# Side-chain changes in a nanobody against a plasmid stabilization protein

The target is a plasmid stabilization protein from unclassified Opitutaceae: MPPGYDFSLSSKAIRSLLGASTRWRRMTMDAIEQLAGNPFAEADLKESSSEGRTYPVVVRENIIITYWVDHGARIVHVMLIEFVKD

The starting nanobody, numbered sequentially along its chain: QVQLVETGGGLVQPGGSLKLSCAASGSISRMKVIGWYRQAPGKQRELVATMIGRIQTFSEDSVKGRFTISRDNAKNTVYLQMNSLKPEDTAVYYCNAFAKLRYWEDYWGQGTQVTVSS

The two are predicted to dock like this:
């Protein structure tokens, strides 16, 4: 069984996840588990913060997840979860 | 199928303590989000505290420092230790798990009443 990483969510990401409808929570959790299960997979794109740091981003339908991978701790840190239009 | 059963509610004076238990019929390690909500009469259900994934907990600001969520994987149980209870903590407390057996689903207990009154 291949080892996956753990995941961790920022406070902002937690509030987005728990405040979402059940449908959005299902899709988001699937995406988070895919990220944690494939920590070396290439992201869909990268976003720069106002501080100049670049974060990998994955897009799943209308869900945008901004994250980074802490390979030392074996944790995928989800920083932001955004739900776009519908 | 997951079943959740809350115990430990009751009547307690302000400043007192209670420990709630949520016993799960399935492995809580498969429950990626498991925790406690509460609902007071006439109010919407609100998050109290939750465990997320294997390593993270989260608590609402109104209960930080007073309530502690924990789990015992061997007993398949999640706990809410409630200290320094206030009348505004009076509510039915519900255990909730968001788990993927075949599909991601919410599972709710039937709730346990906590009443903080002199």
């Amino acid at each position: 069984m291949p080892p996956g990483y753990d995941f961790s969510l920022s406070s902002k990401a937690i509030r987005s996840l728990l405040g979402a409808s059940t449908r959005w929570r299902r899709m988001t959790m699937d995406a988070i588990e895919q990220l944690a299960g494939n920590p070396f997979a290439e992201a869909d794109l990268k976003e720069s913060s106002s501080e100049g740091r670049t974060y990998p981003v994955v897009v799943r339908e209308n869900i945008i997840i901004t994250y980074w991978v802490d390979h030392g701790a074996r944790i995928v840190h989800v920083m932001l979860i955004e739900f776009v239009k519908d | 199928q997951v079943q959740l059963v809350e115990t430990g509610g009751g009547l307690v004076q302000p400043g007192g303590s209670l420990k709630l238990s949520c016993a799960a019929s399935g492995s809580i390690s498969r429950m990626k989000v498991i925790g406690w909500y509460r609902q007071a009469p006439g109010k919407q259900r609100e998050l109290v505290a939750t465990m997320i994934g294997r390593i993270q907990t989260f608590s609402e600001d109104s209960v930080k420092g007073r309530f502690t969520i924990s789990r015992d994987n061997a007993k398949n149980t999640v706990y809410l230790q409630m200290n320094s209870l206030k009348p505004e903590d009076t509510a039915v407390y519900y255990c909730n798990a968001f788990a993927k057996l075949r599909y991601w689903e919410d599972y709710w207990g039937q709730g346990t009443q906590v009443t903080v009154s002199s």

All structures and binding outcomes here are predicted by computation, and none has been measured.

## Round 1: Thr50Asn

Binder Thr50, in CDR2, grazes target Leu18. What does asparagine do here?

It scores below the starting sequence, which remains the working design. Asn50 makes no lasting contact, and its more polar amide may be a poor neighbour for leucine.

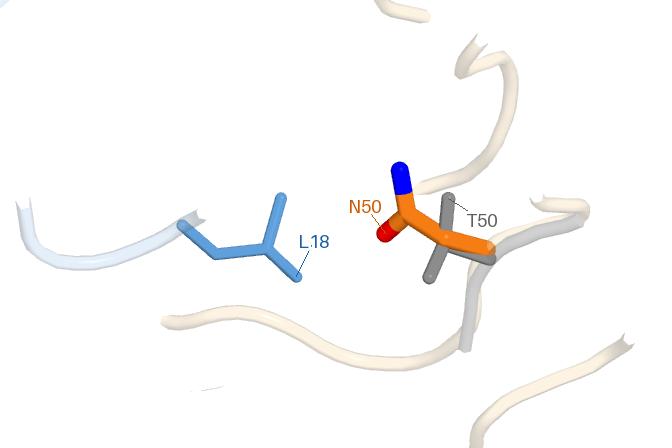
Thr50Asn, with the old side chain in gray, the new one in orange and target Leu18 in blue. Throughout, dashed lines are the polar contacts of just the one model drawn; the discussion ignores those that don't recur across predictions.

## Round 2: Tyr103Ile

Tyr103, in CDR3, has no stable contact with the target. Does replacing it with isoleucine matter?

The change comes out ahead in the prediction and joins the working design. Ile103 only brushes target Arg26, which hardly explains the gain.

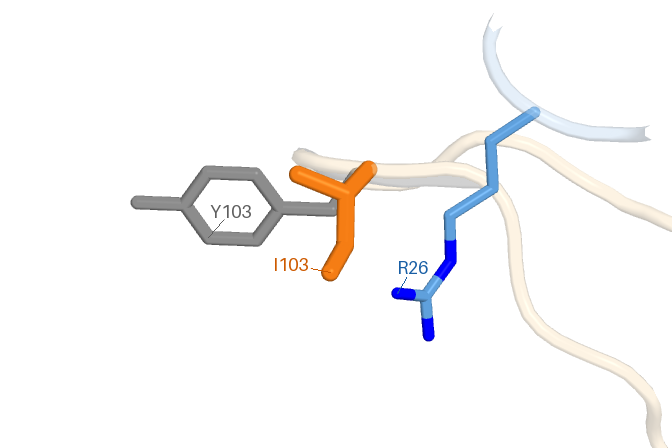
Tyr103Ile beside target Arg26.

## Round 3: Lys32Pro + Ile52Leu

Lys32 in CDR1 rests against target Met29, and Ile52 in CDR2 against target Ile14. How do proline and leucine compare?

The pair is superior by the score, and both changes are kept. The earlier contacts persist, and Pro32 also reaches target Phe7. Removing a charge from this hydrophobic patch may help, but neither change can be credited alone.

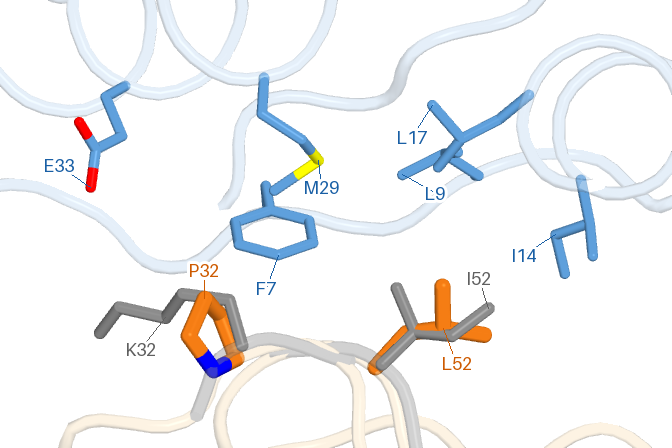
Lys32Pro + Ile52Leu among target Phe7, Leu9, Ile14, Leu17, Met29 and Glu33.

## Round 4: Ile34Leu

Ile34, in CDR1, has no regular partner on the target. What follows if it becomes leucine?

The score is about the same, and Ile34 stays. Leu34 finds no partner either, although binder Thr50 settles against target Leu18. Exchanging similar side chains outside the interface probably alters little.

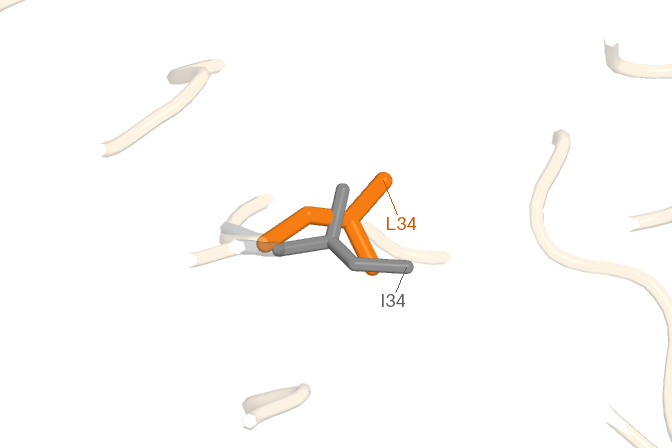
Ile34Leu, with no target residue near enough to draw.

## Round 5: Ile55Arg + Gln56Leu

In CDR2, Ile55 lies against target Asp6 and Ile75, while Gln56 touches target Ser8 and Leu9 and hydrogen-bonds to the latter's backbone. What happens with arginine and leucine in their places?

The variant scores far below the working design and is dropped. No reliable bound pose emerges, so the reason is conjecture: leucine cannot make glutamine's side-chain hydrogen bond, and arginine may fit poorly beside target Ile75.

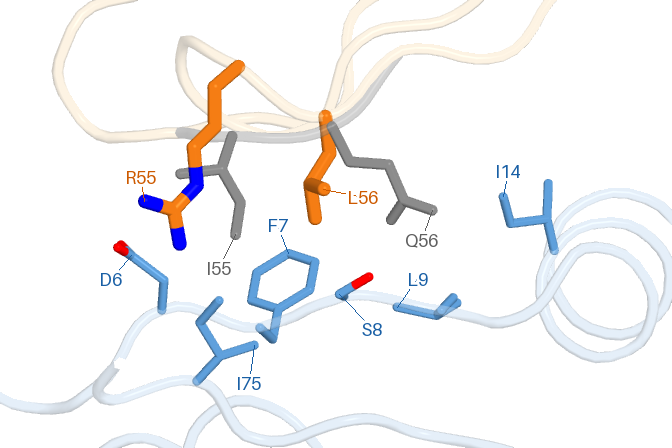
Ile55Arg + Gln56Leu laid onto the earlier design's pose, near target Asp6, Ser8, Leu9 and Ile75.

## Round 6: Leu52Ile + Gln56Leu

Binder Leu52 contacts target Ile14, and binder Gln56 holds target Ser8 and Leu9. What if the first reverts to isoleucine and the second becomes leucine?

This pair comes out behind in the prediction and is set aside. Ile52 touches target Phe7 and Ile14, Leu56 touches target Leu9 and Ile14, and binder Pro32 leaves Phe7. The new nonpolar contacts may not repay the lost backbone hydrogen bond, though the reversion could also contribute.

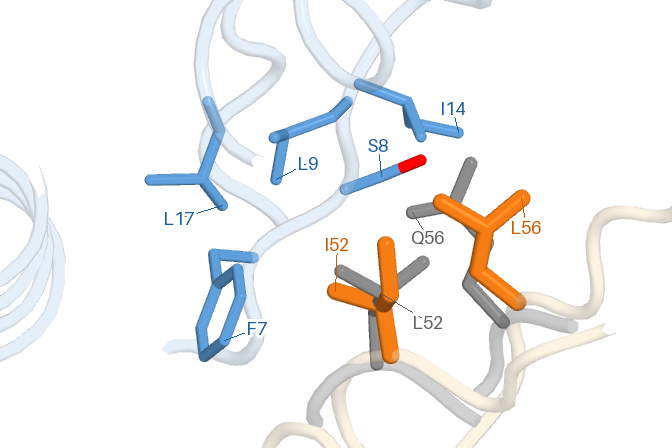
Leu52Ile + Gln56Leu with target Phe7, Ser8, Leu9, Ile14 and Leu17.

## Round 7: Val33Ile

Val33, in CDR1, sits against target Met29. What does the extra carbon of isoleucine bring?

The two designs score about level, so valine remains. Ile33 reaches target Leu18 as well as Met29, but that added contact appears to be worth little.

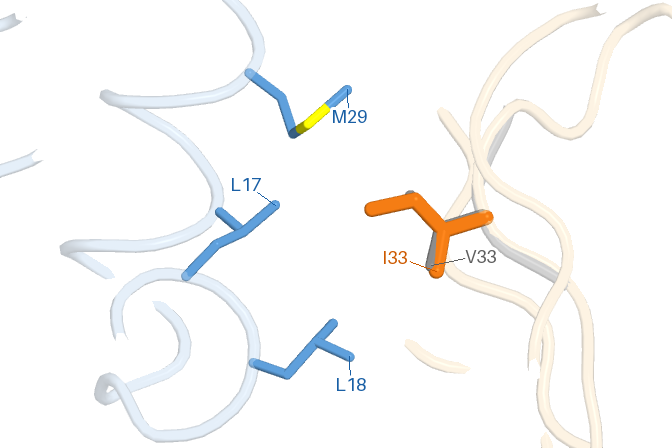
Val33Ile near target Leu17, Leu18 and Met29.

## Round 8: Pro32Ser

Binder Pro32 nestles against target Phe7 and Met29. How does a small, polar serine fare?

It scores above the working design and is carried forward. Ser32 itself holds no steady contact, but neighbouring Met31 now meets target Phe7, Ile32 and Glu33. Binder Leu47, Arg54 and Phe58 lose their packing against target Leu18, Asp6 and Ser11, respectively. Releasing proline's backbone constraint plausibly lets CDR1 seat its methionine on a largely hydrophobic patch.

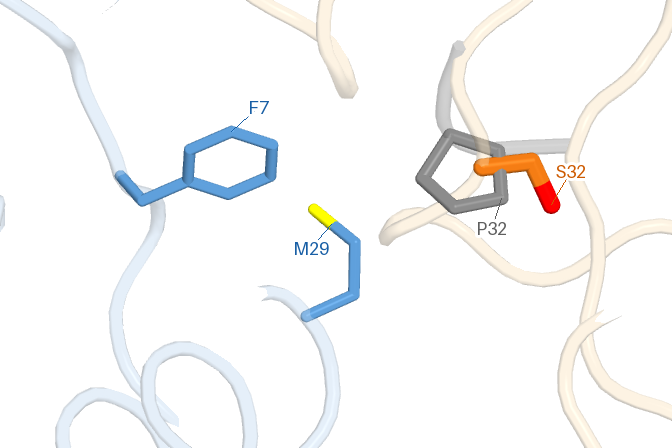
Pro32Ser with target Phe7 and Met29.

## Round 9: Phe58Asp + Lys100Phe

Phe58 in CDR2 covers target Ile14 and Arg15, and Lys100 in CDR3 forms salt bridges with target Asp30 and Glu33. What comes of making them aspartate and phenylalanine?

The result is far inferior by the score and is discarded. Its pose is too uncertain to read. Losing a nonpolar ring in one loop and a complementary charge in the other could each be costly.

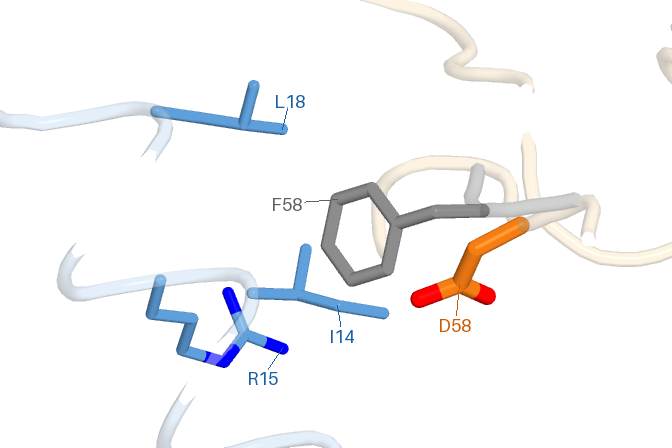
Phe58Asp laid onto the earlier design's pose, beside target Ile14, Arg15 and Leu18.

## Round 10: Val33Ile + Ile34Leu

Binder Val33 touches target Met29, while binder Ile34 has no steady partner. Do isoleucine and leucine act differently together, now that Ser32 is present?

The prediction is essentially unchanged, and neither is adopted. Ile33 still meets Met29 and Leu34 remains unengaged, so the target probably sees much the same surface.

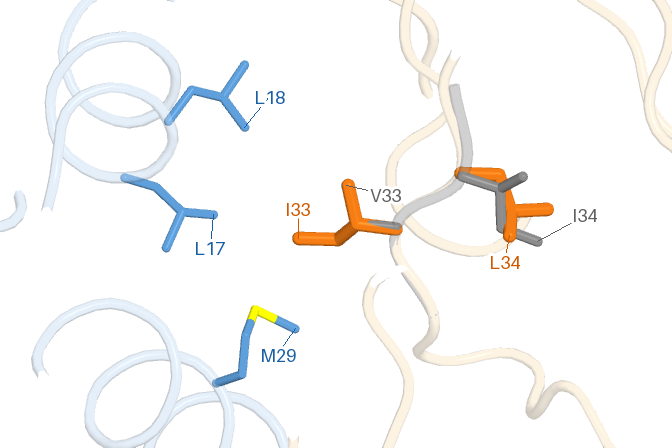
Val33Ile + Ile34Leu near target Leu17, Leu18 and Met29.

## Round 11: Arg54Lys

Arg54, in CDR2, forms a salt bridge with target Asp6. How does lysine, also positive, compare?

Lysine comes out behind in the prediction, and arginine stays. Lys54 trades the salt bridge for packing and a backbone hydrogen bond to Asp6. Binder Leu47 gains target Leu18, but binder Ile55 loses target Asp6 and Ile75, and binder Met31 loses target Ala36. These indirect losses may account for the cost.

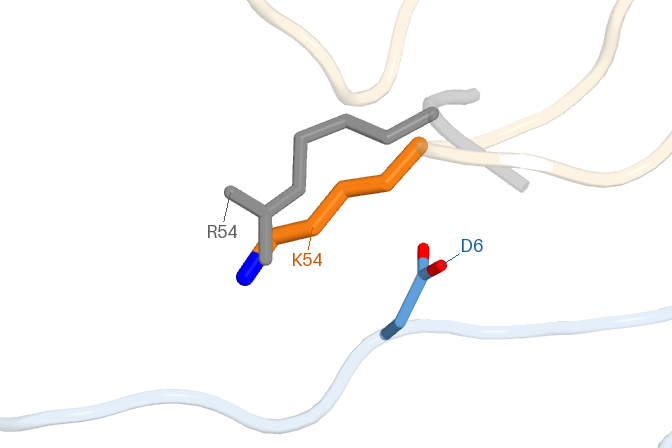
Arg54Lys beside target Asp6.

## Round 12: Arg54Gln

What if binder Arg54, paired with target Asp6, becomes neutral glutamine instead?

It scores on a par with the working design, which keeps arginine. Gln54 leans on Asp6, binder Thr50 and Ile55 gain target Leu18 and Ser8, respectively, and binder Leu52 loses target Phe7. The salt bridge thus seems dispensable, suggesting that lysine's trouble lies in unsettling other contacts.

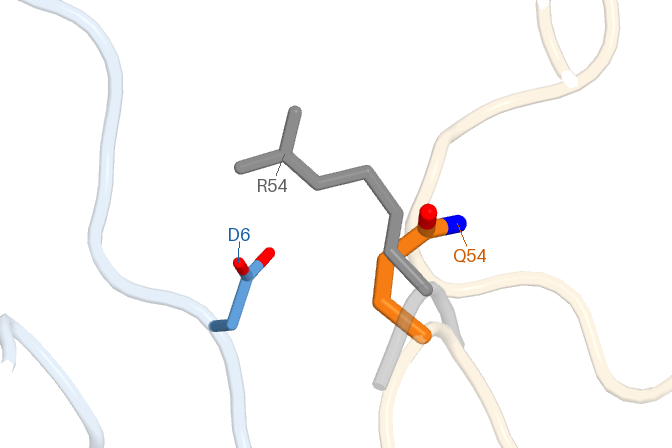
Arg54Gln beside target Asp6.

## Round 13: Gly53Ser + Phe58Thr

In CDR2, Gly53 skims target Phe7, and Phe58 lies across target Ile14 and Arg15. What is the effect of serine and threonine here?

The pair comes out far behind in the prediction and is rejected. Ser53 contacts Phe7 and hydrogen-bonds to its backbone, but Thr58 loses hold of the target. Binder Leu52 exchanges target Phe7 for Leu18, and binder Met31 leaves target Ala36. The missing ring is a likely cause, as in round 9, though neither round isolates it.

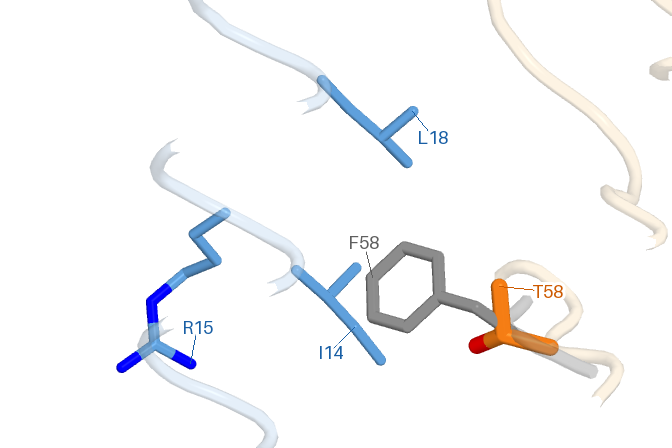
Phe58Thr with target Ile14, Arg15 and Leu18.

## Round 14: Ile55Val

Binder Ile55 spans target Asp6 and Ile75. Does shortening it to valine make a difference?

The score hardly moves, and isoleucine is retained. Val55 keeps Asp6 but no longer reaches Ile75, so that second contact appears optional.

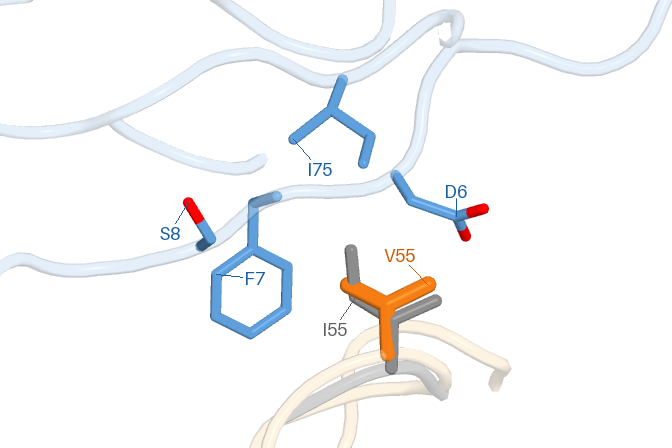
Ile55Val among target Asp6, Phe7, Ser8 and Ile75.

## Round 15: Trp104Asp

Trp104, in CDR3, lies against target Arg26 and Met29, with a backbone hydrogen bond to Arg26 and another hydrogen bond to target Asp30. How does aspartate do beside that arginine?

By the score it is far inferior, so tryptophan stays. Asp104 makes no stable contact, and binder Met31 loses target Phe7, Ile32 and Glu33, although binder Leu47 and Phe58 pick up target Leu18 and Ser11. A short carboxylate probably cannot replace the broad ring, and Asp30 may repel it.

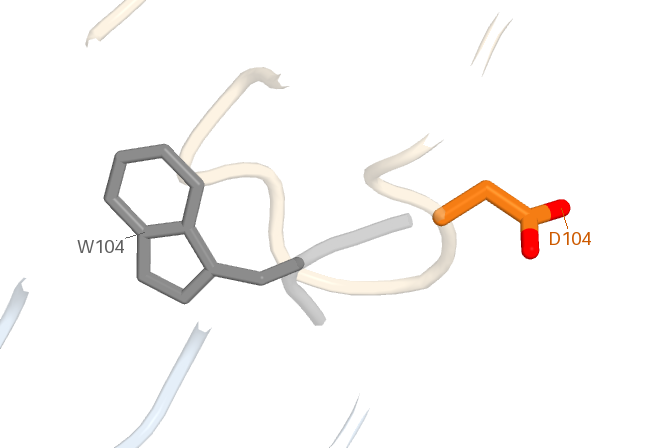
Trp104Asp, with the old binder laid onto the new pose and no target residue near enough to draw.

## Round 16: Ile55Phe + Trp104Tyr

Binder Ile55 meets target Asp6 and Ile75, and binder Trp104 engages target Arg26, Met29 and Asp30. Where do phenylalanine and tyrosine leave the design?

It is roughly even in the prediction, and the pair is not taken up. Phe55 retains only Asp6. Tyr104 preserves the packing and backbone hydrogen bond, and touches Asp30 without bonding to it. Another aromatic ring apparently does most of tryptophan's job.

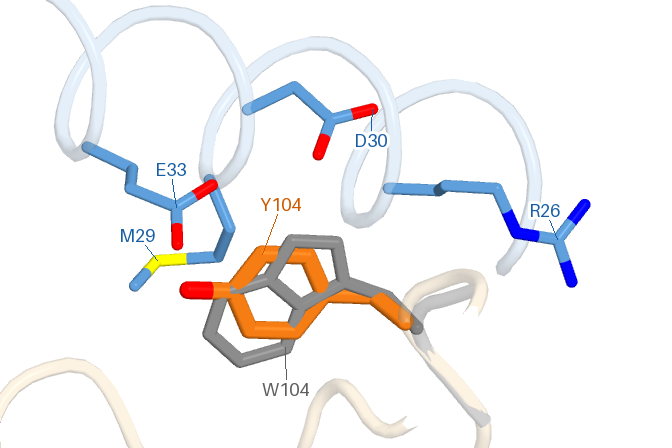
Trp104Tyr with target Arg26, Met29, Asp30 and Glu33.

## Round 17: Arg30Ile + Arg54Lys

Arg30, in CDR1, touches target Gly4, hydrogen-bonds to the backbone of target Tyr5 and, like binder Arg54, forms a salt bridge with target Asp6. What if these arginines become isoleucine and lysine?

The variant scores below the working design and is dropped. Ile30 is disengaged, while Lys54 again touches Asp6 and makes a backbone hydrogen bond. Binder Met31 loses target Ile32 and Ala36, binder Ile55 loses Asp6, and binder Leu47 gains target Leu18. Arg54Lys already scores lower alone, so the share of Arg30Ile is unclear.

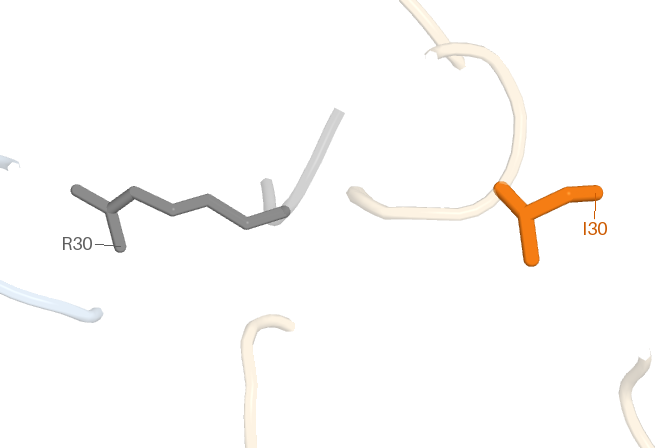
Arg30Ile, with the old binder laid onto the new pose and no target residue within drawing range.

## Round 18: Gly53Ser + Ile55Glu

Binder Gly53 lightly touches target Phe7, and binder Ile55 rests on target Asp6 and Ile75. How do serine and glutamate fare?

They are inferior by the score, and neither is kept. Ser53 only grazes Phe7, binder Leu52 loses that residue, and Glu55 has no lasting contact. Repulsion between glutamate and Asp6 is plausible, although serine may share the blame.

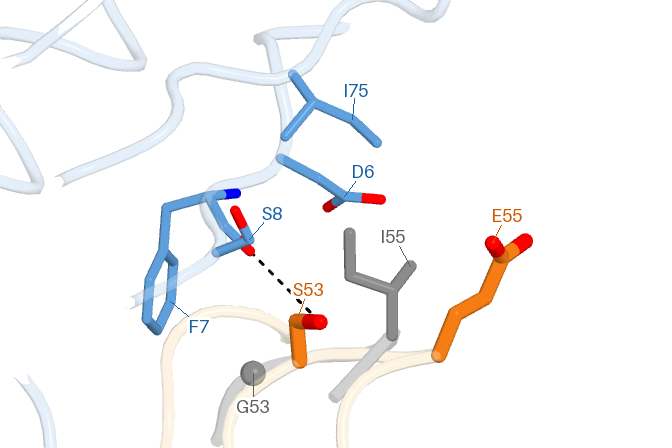
Gly53Ser + Ile55Glu near target Asp6, Phe7, Ser8 and Ile75.

## Round 19: Ile55His + Asp106Asn

Binder Ile55 contacts target Asp6 and Ile75, while Asp106 in CDR3 forms a salt bridge with target Arg25. What results from histidine and asparagine?

Together they score far below the working design, which stands. His55 scarcely reaches Asp6, and Asn106 hydrogen-bonds to target Thr22 and Arg25. Neutral hydrogen bonds may be a poor substitute for the charge pair, but reduced packing at position 55 could matter too.

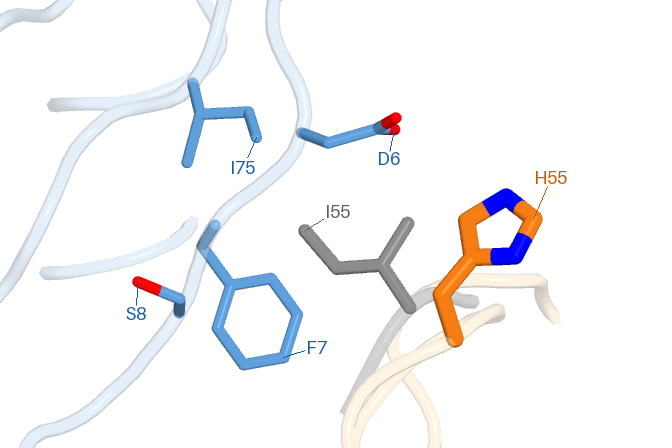
Ile55His among target Asp6, Phe7, Ser8 and Ile75.

## The design with Lys32Ser + Ile52Leu + Tyr103Ile

The best design keeps the changes from rounds 2, 3 and 8, scores far above the start and has a confidently predicted interface: QVQLVETGGGLVQPGGSLKLSCAASGSISRMSVIGWYRQAPGKQRELVATMLGRIQTFSEDSVKGRFTISRDNAKNTVYLQMNSLKPEDTAVYYCNAFAKLRIWEDYWGQGTQVTVSS

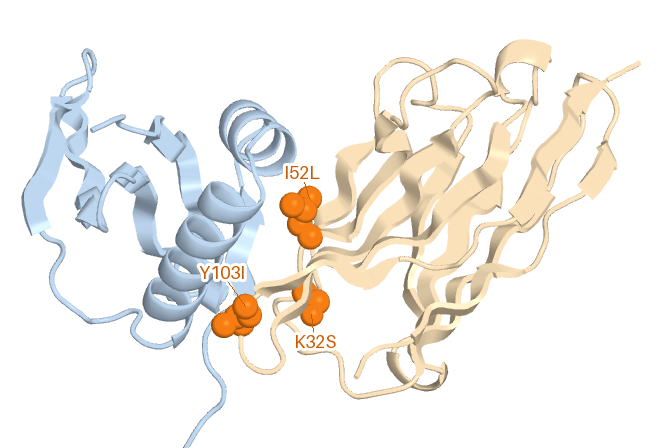
The final complex, with the target in pale blue, the binder in pale orange and the side chains of Lys32Ser + Ile52Leu + Tyr103Ile as orange spheres.

## What this target wants from a binder

In CDR1, the predictions favor serine over proline at 32, apparently so that Met31 can lie against target Phe7, Ile32, Glu33 and Ala36. Valine or isoleucine at binder position 33 covers target Met29, and binder Arg30 pairs with target Asp6, though its worth is not isolated.

In CDR2, they favor nonpolar Leu52 and Phe58 around target Ile14, with Gln56 bonded to the backbone of target Leu9. Binder position 55 accepts isoleucine, valine or phenylalanine, and 54 accepts arginine or glutamine.

In CDR3, they favor an aromatic ring at 104, which joins the unvaried Phe98 over target Arg26 and Met29. Complementary charges flank these rings: binder Lys100 for target Asp30 and Glu33, and binder Asp106 for target Arg25.

Single changes argue against Asn50, Lys54 and Asp104 in the binder. On the less certain evidence of paired changes, the predictions also disfavor serine at 53, charged residues or histidine at 55, leucine at 56, small polar residues at 58, and removing the charge at 100 or 106.